# An antibody Fv against a Thermoprotei RNA-binding protein

A lysine stands out from a glycine-flanked loop of this RNA-binding protein from Thermoprotei, its long side chain offering both a nonpolar stem and a charged tip. Around it lie a pair of leucines and a rim of charged residues. The structures and binding effects described here may be plausible, but all are predictions and none has been measured.

Target, possibly a single domain of the protein: MISLGKNEIRIGKAGLSKEVAEEIKRRLEEEGEVMVRINKNLIALGEDRKEIAKKAAELVSAELVEVRGFTFILRKSKGGEAAH

Starting Fv: VH: DVQLQESGPSLVKPSQTLSLTCSVTGDSVEEGNWSWIRKFPGNRLEYMGYVFYKGKAAYNPSLKSRISITRDTSKNQYYLDLNSVTTEDTATYYCANLENGYWGQGTLVTVSA VL: DIVLTQSPATLSVTPGNSVSLSCRASQSIEDNLHWYQQKSHESPRLLIKYASTLESGIPSRFRGRGRGTRFRLSINSVETEDFGMYFCQQDDDVFDTFGGGTKLEIK

Backbone model:
Amino acid sequence: MISLGKNEIRIGKAGLSKEVAEEIKRRLEEEGEVMVRINKNLIALGEDRKEIAKKAAELVSAELVEVRGFTFILRKSKGGEAAH
Amino acid sequence: DVQLQESGPSLVKPSQTLSLTCSVTGDSVEEGNWSWIRKFPGNRLEYMGYVFYKGKAAYNPSLKSRISITRDTSKNQYYLDLNSVTTEDTATYYCANLENGYWGQGTLVTVSA
Amino acid sequence: DIVLTQSPATLSVTPGNSVSLSCRASQSIEDNLHWYQQKSHESPRLLIKYASTLESGIPSRFRGRGRGTRFRLSINSVETEDFGMYFCQQDDDVFDTFGGGTKLEIK
């Protein structure tokens, strides 16, 4: 659950870059949850939004809470990712 | 910090291939989106194309038969090859990572007989 | 391709006055519009991402607005360091495009 109106993190044609991953990790440490938007330019290049969300969760060791449209929510995790 | 630097010839003859190198430090060309942009006399910018983080390249349709953008991850470099140049290809060429606002210093390439 | 039309082509201003630069897209690009400044003999400098988000280190006198097809960059109380070229750039689809630029020059 996103508690307040925070700016979402964007993933564009650069994909899950080092900069994006570091910003996601920082936001998770500070706030416990982060909303991420997949820009349509990345989808237009043939990427799958659910696969991007899964890879983001794995890359930052976070729980993928939900995928809705072009957005997804990650939550700080202590483990429990075996279902993936 | 991330730095990009163009290198290559400053003078190319018509019908030849223009080849430029972008050397990247502080980030990996394996990740992200690495572009070539050029600025014509008269200050018009043109997005030429990019190499994508999966190694794919995409090109401006106006250039698609003449352009190739490639990378060498072991050298952390990416490249522009523009075939069959004419005097209309005279421009300052930049390498850039637009998402993060990183640009090289630019290199002027003149196409002249 | 998505065409970005910038106007005016040249804008002459006395330092201390405020200005507004226009960028119009040939189709909706939502907020996928970014602004660059390029001074003589320098590389472009990113000012604003996603129509309105001011980049770190950019003075607060710069302000971006817009969504869809119509976008503006405002500079409140222009300073002498602000003269140069301003470009809008879009990345809504596979290929980026740039506007033709607005030259901001001293009156």

Numbering is sequential along each chain and follows no antibody scheme. Antibody residues are marked VH or VL, and unmarked residues are the target's.

In the starting model the lysine, K13, forms a salt bridge with VL D96 and a hydrogen bond with VH Y47. CDR-H2 covers A14, G15, L42, L45 and E47, while acidic VL residues face R10 and K40. Each design is compared with its parent, the best sequence so far, and only a favorable design replaces that parent.

## 1. VH Y53I/E99N

This pair of substitutions is computed to be unfavorable. In the parent, VH Y53 lies over A14 and G15 and hydrogen-bonds to E47, while VH E99 rests against A14. Isoleucine cannot make that hydrogen bond, and asparagine is shorter than glutamate and uncharged. Either could matter, but the complex is too uncertain to show the new contacts.

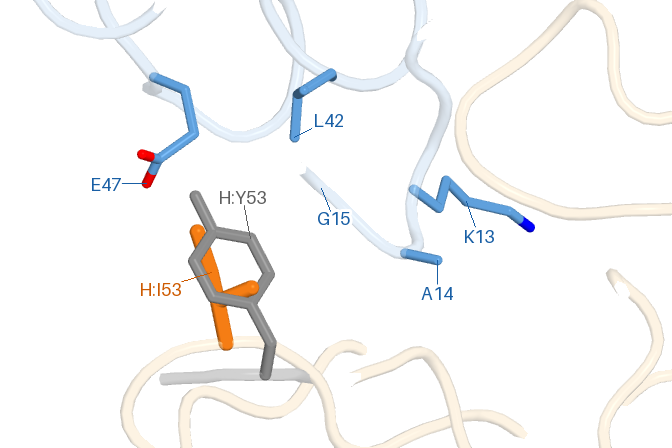
VH Y53I near K13, A14, G15, L42 and E47, with the old side chain gray, the new one orange and target residues blue. The close-ups each come from a single predicted structure, whose polar contacts are dashed; the text goes by what most predictions agree on, which may be fewer bonds.

## 2. VH E31Y/VL Y50Q

Together these are computed to be strongly unfavorable. VH E31 only grazes L16, whereas VL Y50 leans on R10 and hydrogen-bonds to N39. Glutamine lacks the flat ring that suits an arginine neighbor, and a tyrosine at VH 31 adds bulk. With no reliable model of the complex, both explanations remain conjecture.

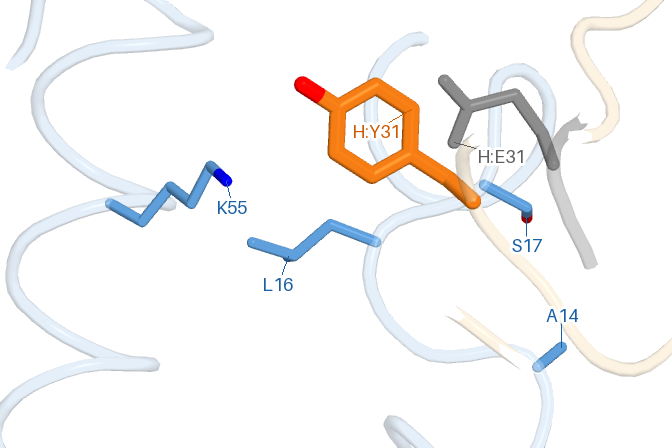
VH E31Y beside target A14, L16, S17 and K55.

## 3. VH G26E/E99D

The computed effect is strongly unfavorable. VH G26 hydrogen-bonds to K18 through its backbone, and glutamate may restrict a loop shape that glycine permits. At VH 99, aspartate keeps the charge but shortens the side chain that meets A14. The Fv cannot be placed with confidence, so the two effects are not separable.

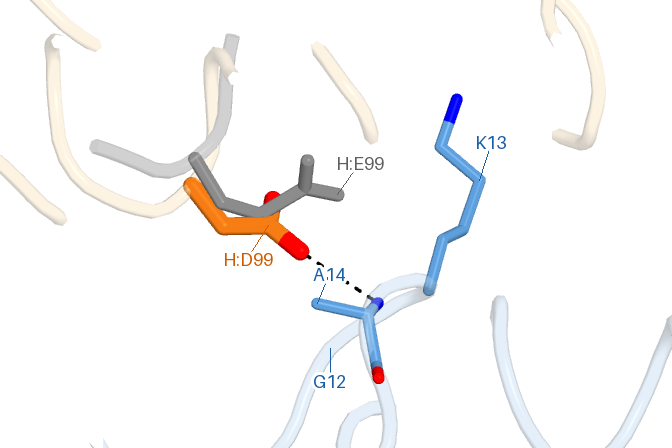
VH E99D with target G12, K13 and A14.

## 4. VH E31Q/K56R

This design is computed to be favorable and becomes the parent. VH K56 had no lasting contact, but arginine, with its longer reach and broad hydrogen-bonding head, finds the backbone of L45. VH Q31 gives up a faint contact with L16, and VH E99 now also lies against G12. The new hydrogen bond is a plausible source of the gain, although neither substitution is tested alone.

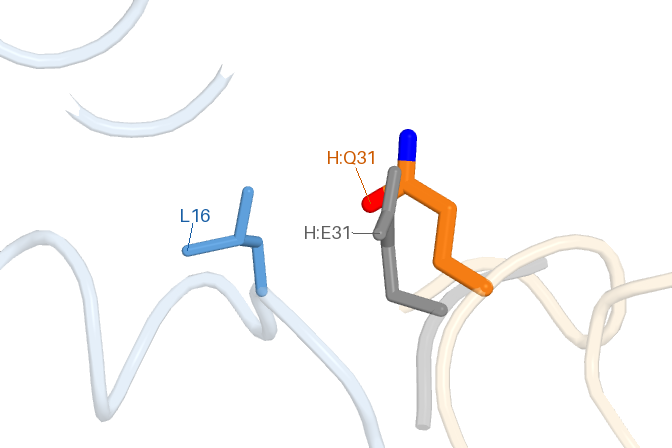
VH E31Q near target L16.

## 5. VH E99D/VL F95P

A strongly unfavorable result is computed for this combination. In the new parent, VH E99 hydrogen-bonds to the backbone of G12 and A14, which a shorter acid may reach less well. VL F95 makes no persistent target contact, but proline there could distort the loop between VL V94 and VL D96, both partners of K13. The model is too uncertain to confirm either idea.

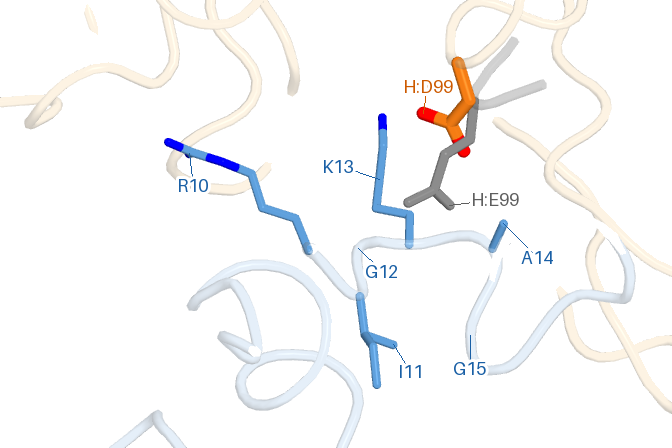
VH E99D beside the target segment from R10 to G15.

## 6. VH E99D/VL D92E

Exchanging these acids is computed to be strongly unfavorable, and no dependable complex emerges. The side chain beside G12 and A14 gets shorter, while the one that forms a salt bridge with K40 gets longer. Charge is conserved at both positions, which suggests that geometry matters at one or both.

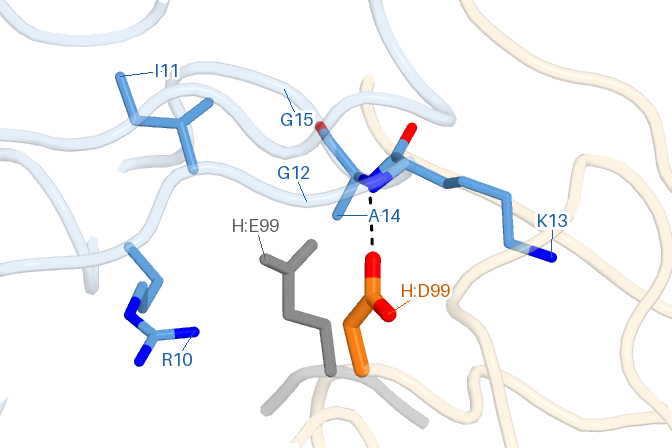
VH E99D facing target G12, K13, A14 and their neighbors.

## 7. VH G26T/F52L

The pair is computed to be about neutral, and the parent is kept. VH T26 loses the backbone hydrogen bond to K18. VH L52 rests on K13, whereas the phenylalanine covered L42, L45 and E47. Contacts also lapse between VH N33 and K13, VH Y53 and L42, and VH E99 and G12. These losses cost surprisingly little, so neither the glycine nor the ring appears indispensable.

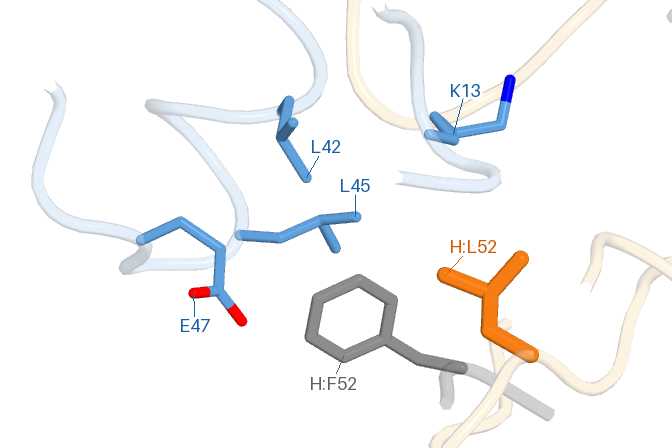
VH F52L among target K13, L42, L45 and E47.

## 8. VH F52E/Y53T

These neighboring substitutions are computed to be strongly unfavorable, leaving no trustworthy binding mode. Both parent rings touch L42, and VH Y53 also covers A14 and G15 and hydrogen-bonds to E47. Threonine is probably too short to do the same, while glutamate at VH 52 would bring negative charge close to E47 and the leucines.

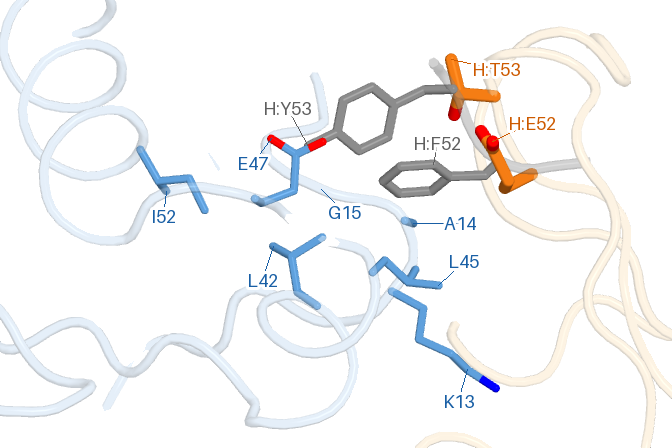
VH F52E/Y53T with target A14, G15, L42, L45 and E47.

## 9. VH F52G/R56K

Here the computed outcome is strongly unfavorable. Glycine removes the side chain that covered L42, L45 and E47 and may loosen CDR-H2. The return to lysine at VH 56 withdraws the arginine that bonded to the backbone of L45. The resulting structure is too doubtful to apportion the loss.

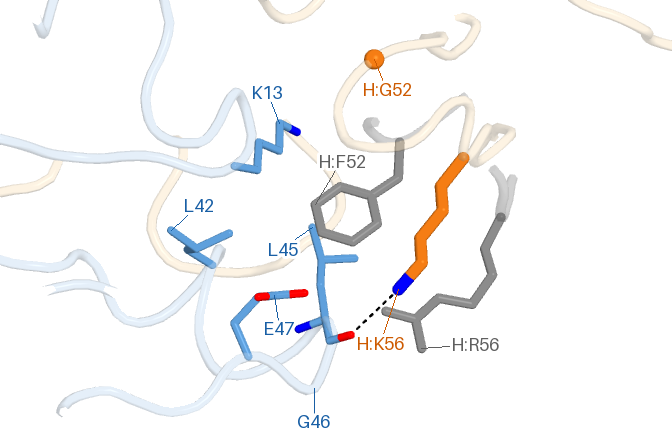
VH F52G/R56K near target L42, L45, G46 and E47.

## 10. VH E99M/VL D92N

This design is computed to be strongly unfavorable and has no well-defined placement on the target. Methionine approximates the length of VH E99 but lacks the carboxylate that bonds to the backbone of G12 and A14. Asparagine keeps the size of VL D92 but cannot form its salt bridge with K40. Losing acids against a basic surface may be the cost.

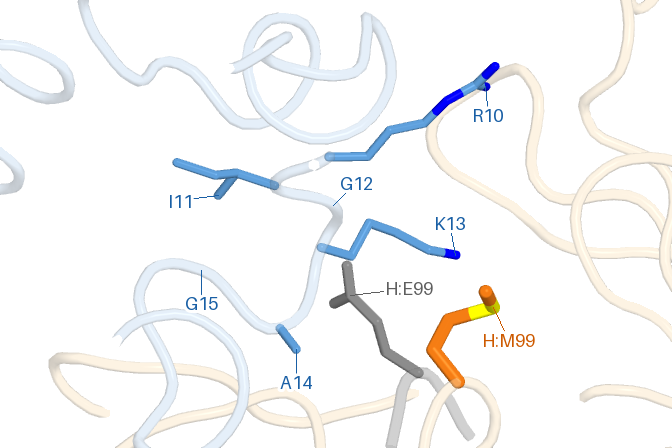
VH E99M beside target G12, K13 and A14.

## 11. VH F52N/VL D92E

The combination is computed to be favorable, and both substitutions are carried forward. VH N52 merely brushes L45 where phenylalanine covered the leucines and E47. VL E92 trades the K40 salt bridge for light contact with K40 and N41, and VH E99 slips off G12. These thinner contacts do not explain the gain. VL D92E is evidently tolerable here, which directs suspicion in design 6 toward VH E99D.

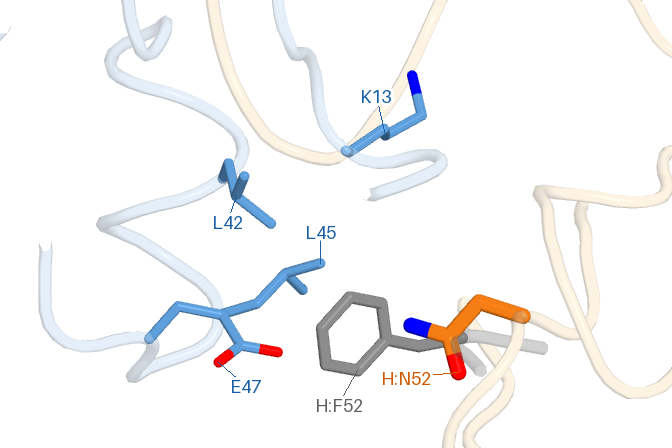
VH F52N with target K13, L42, L45 and E47.

## 12. VH E99D

On its own, this substitution is computed to be unfavorable. Aspartate keeps the parent's contact with A14 and even adds a hydrogen bond to its backbone, so the contacts do not account for the decline. Perhaps the shorter side chain reaches the loop only at some cost in fit. It probably contributed to the losses in designs 3, 5 and 6.

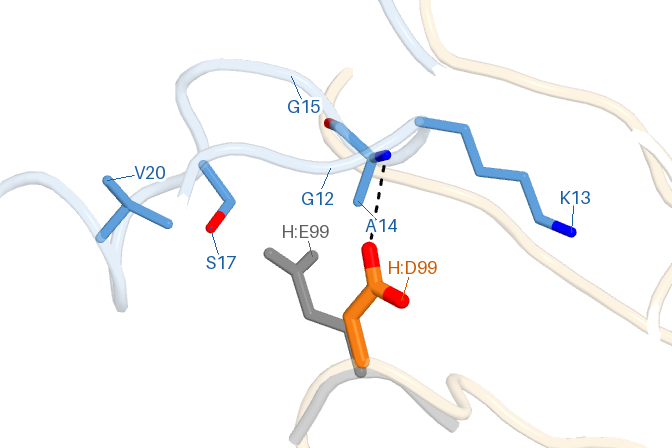
VH E99D near target G12, K13, A14 and G15.

## 13. VH D27Q

This single change is computed to be strongly unfavorable. VH D27 sits near the like charge of E19, so a neutral amide might be expected to help, yet glutamine only skims S17, K18 and E19. The contacts offer no clear cause. Aspartate may help shape CDR-H1 or complement the target's nearby positive charge.

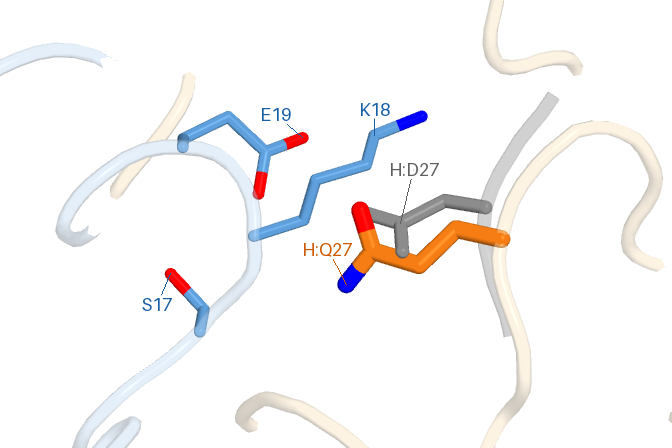
VH D27Q beside target S17, K18 and E19.

## 14. VH K54R/VL D96E

Although both substitutions conserve charge, they are computed to be strongly unfavorable. The salt bridges survive, VH R54 with E47 and VL E96 with K13. The glutamate also lies along K13, and VL V94 gains contact with N41. Nothing in these contacts explains the loss, though larger side chains may fit the existing ion pairs less comfortably.

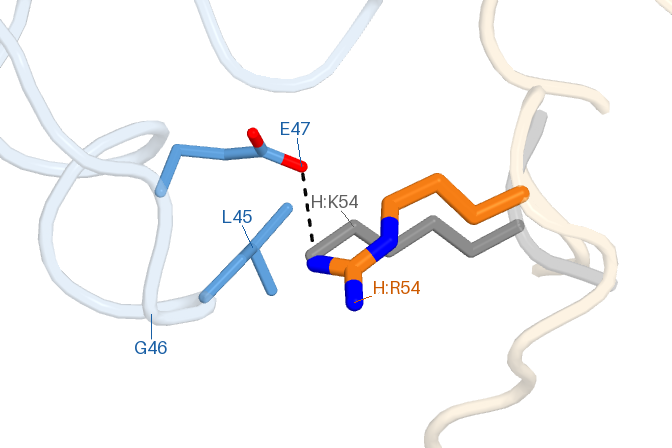
VH K54R with target L45, G46 and E47.

## 15. VH D27Q/E99D

Combined, these are computed to be strongly unfavorable, in keeping with their separate effects. VH Q27 makes only glancing contact with E19, and VH D99 again bonds to the backbone of A14. Elsewhere, VH Y50 leaves K13, and VH Q31 loses a hydrogen bond that it makes to the backbone of K18 in this parent.

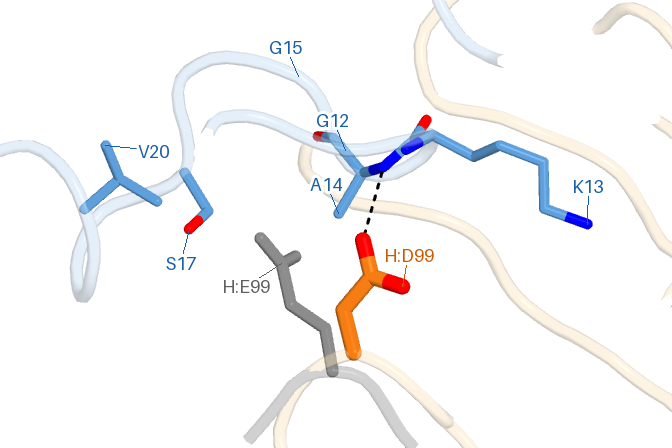
VH E99D near target G12, A14, G15 and S17.

## 16. VH Y50L

This substitution is computed to be favorable and gives the new parent. The tyrosine pressed against K13, whereas leucine touches K13 and L45 only lightly. VH Y47 recovers the hydrogen bond to K13 seen in the starting model, suggesting that the smaller neighbor lets the lysine settle among its polar partners. The gain comes despite VH K54 moving near the like charge of K55.

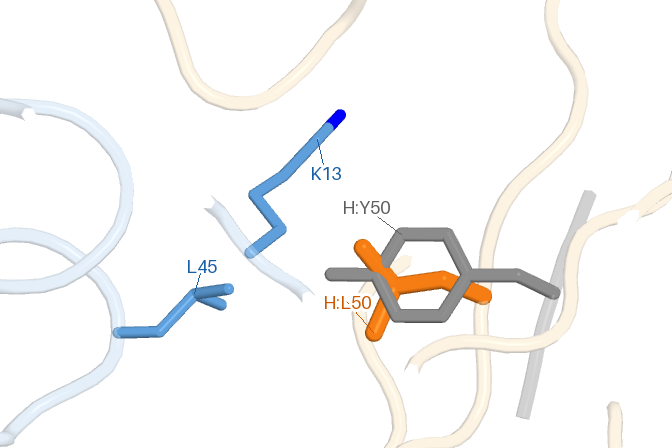
VH Y50L beside target K13 and L45.

## 17. VH D27Q

In this parent, the computed effect is again strongly unfavorable. Glutamine removes the like-charge pairing with E19 but scarcely engages that residue. VH Q31 loses its contact with S17 and its hydrogen bond to the K18 backbone, and distant VL E30 loses a salt bridge with K40. This pattern supports the inference that the aspartate helps position CDR-H1, and through it the wider interface.

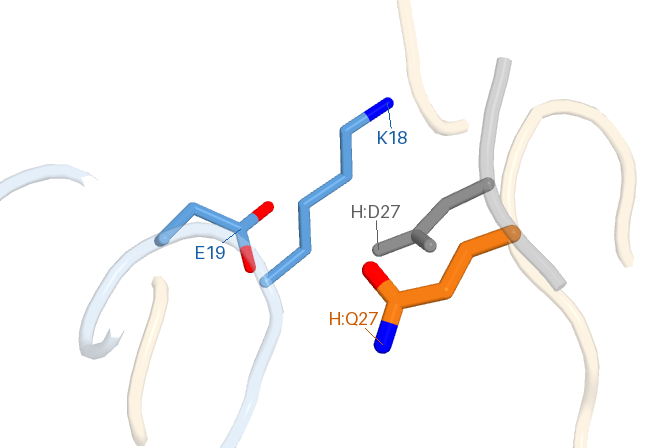
VH D27Q near target K18 and E19.

## 18. VH N97Q

The substitution is computed to be essentially neutral and is not retained. VH N97 has no consistent contact with the target, and the longer glutamine just reaches A14, apparently too lightly to matter.

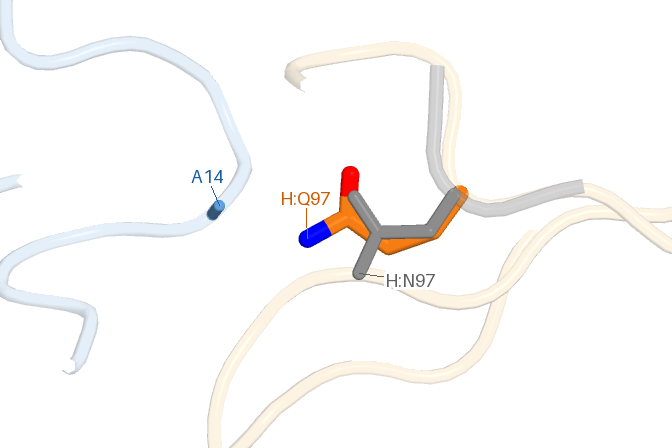
VH N97Q with target A14.

## What the target asks of a binder

Design 16 is the best overall, carrying VH E31Q/Y50L/F52N/K56R and VL D92E. It is computed to be far more favorable than the starting Fv, and its interface is predicted with confidence.

Final Fv: VH: DVQLQESGPSLVKPSQTLSLTCSVTGDSVEQGNWSWIRKFPGNRLEYMGLVNYKGRAAYNPSLKSRISITRDTSKNQYYLDLNSVTTEDTATYYCANLENGYWGQGTLVTVSA VL: DIVLTQSPATLSVTPGNSVSLSCRASQSIEDNLHWYQQKSHESPRLLIKYASTLESGIPSRFRGRGRGTRFRLSINSVETEDFGMYFCQQDEDVFDTFGGGTKLEIK

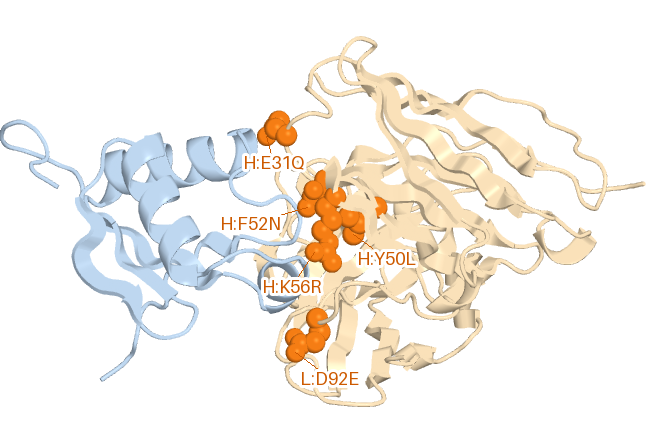
The whole final complex, with the target pale blue, the Fv pale orange and side chains that differ from the start as orange spheres.

The predictions favor a polar, uncrowded setting for K13: aspartate at VL 96, a hydroxyl from VH Y47, the backbone of VL V94, and leucine in preference to tyrosine at VH 50. Alongside, VH N33 and VH E99 meet A14, with glutamate preferred to aspartate at VH 99.

Around the leucines and E47, the best model keeps a tyrosine at VH 53 for its ring and hydroxyl, a lysine at VH 54 for the salt bridge, and an arginine at VH 56 for the L45 backbone. VH 52 need not be aromatic and accommodates asparagine. At the rim, VL E30 and VL D31 pair with K40 and R10, and VL Y50 serves R10 and N39. VH Q31 bonds to the K18 backbone. Support for these individual choices comes from modelled contacts and, at most, paired substitutions.

The clearest changes to avoid are VH D27Q, despite the neighboring E19, and VH E99D. Designs that replace VH Y53 or VL Y50, or enlarge VH K54 and VL D96 together, also fare poorly, though the blame cannot be isolated. On this surface, neither a conserved charge nor an added contact guarantees better predicted binding.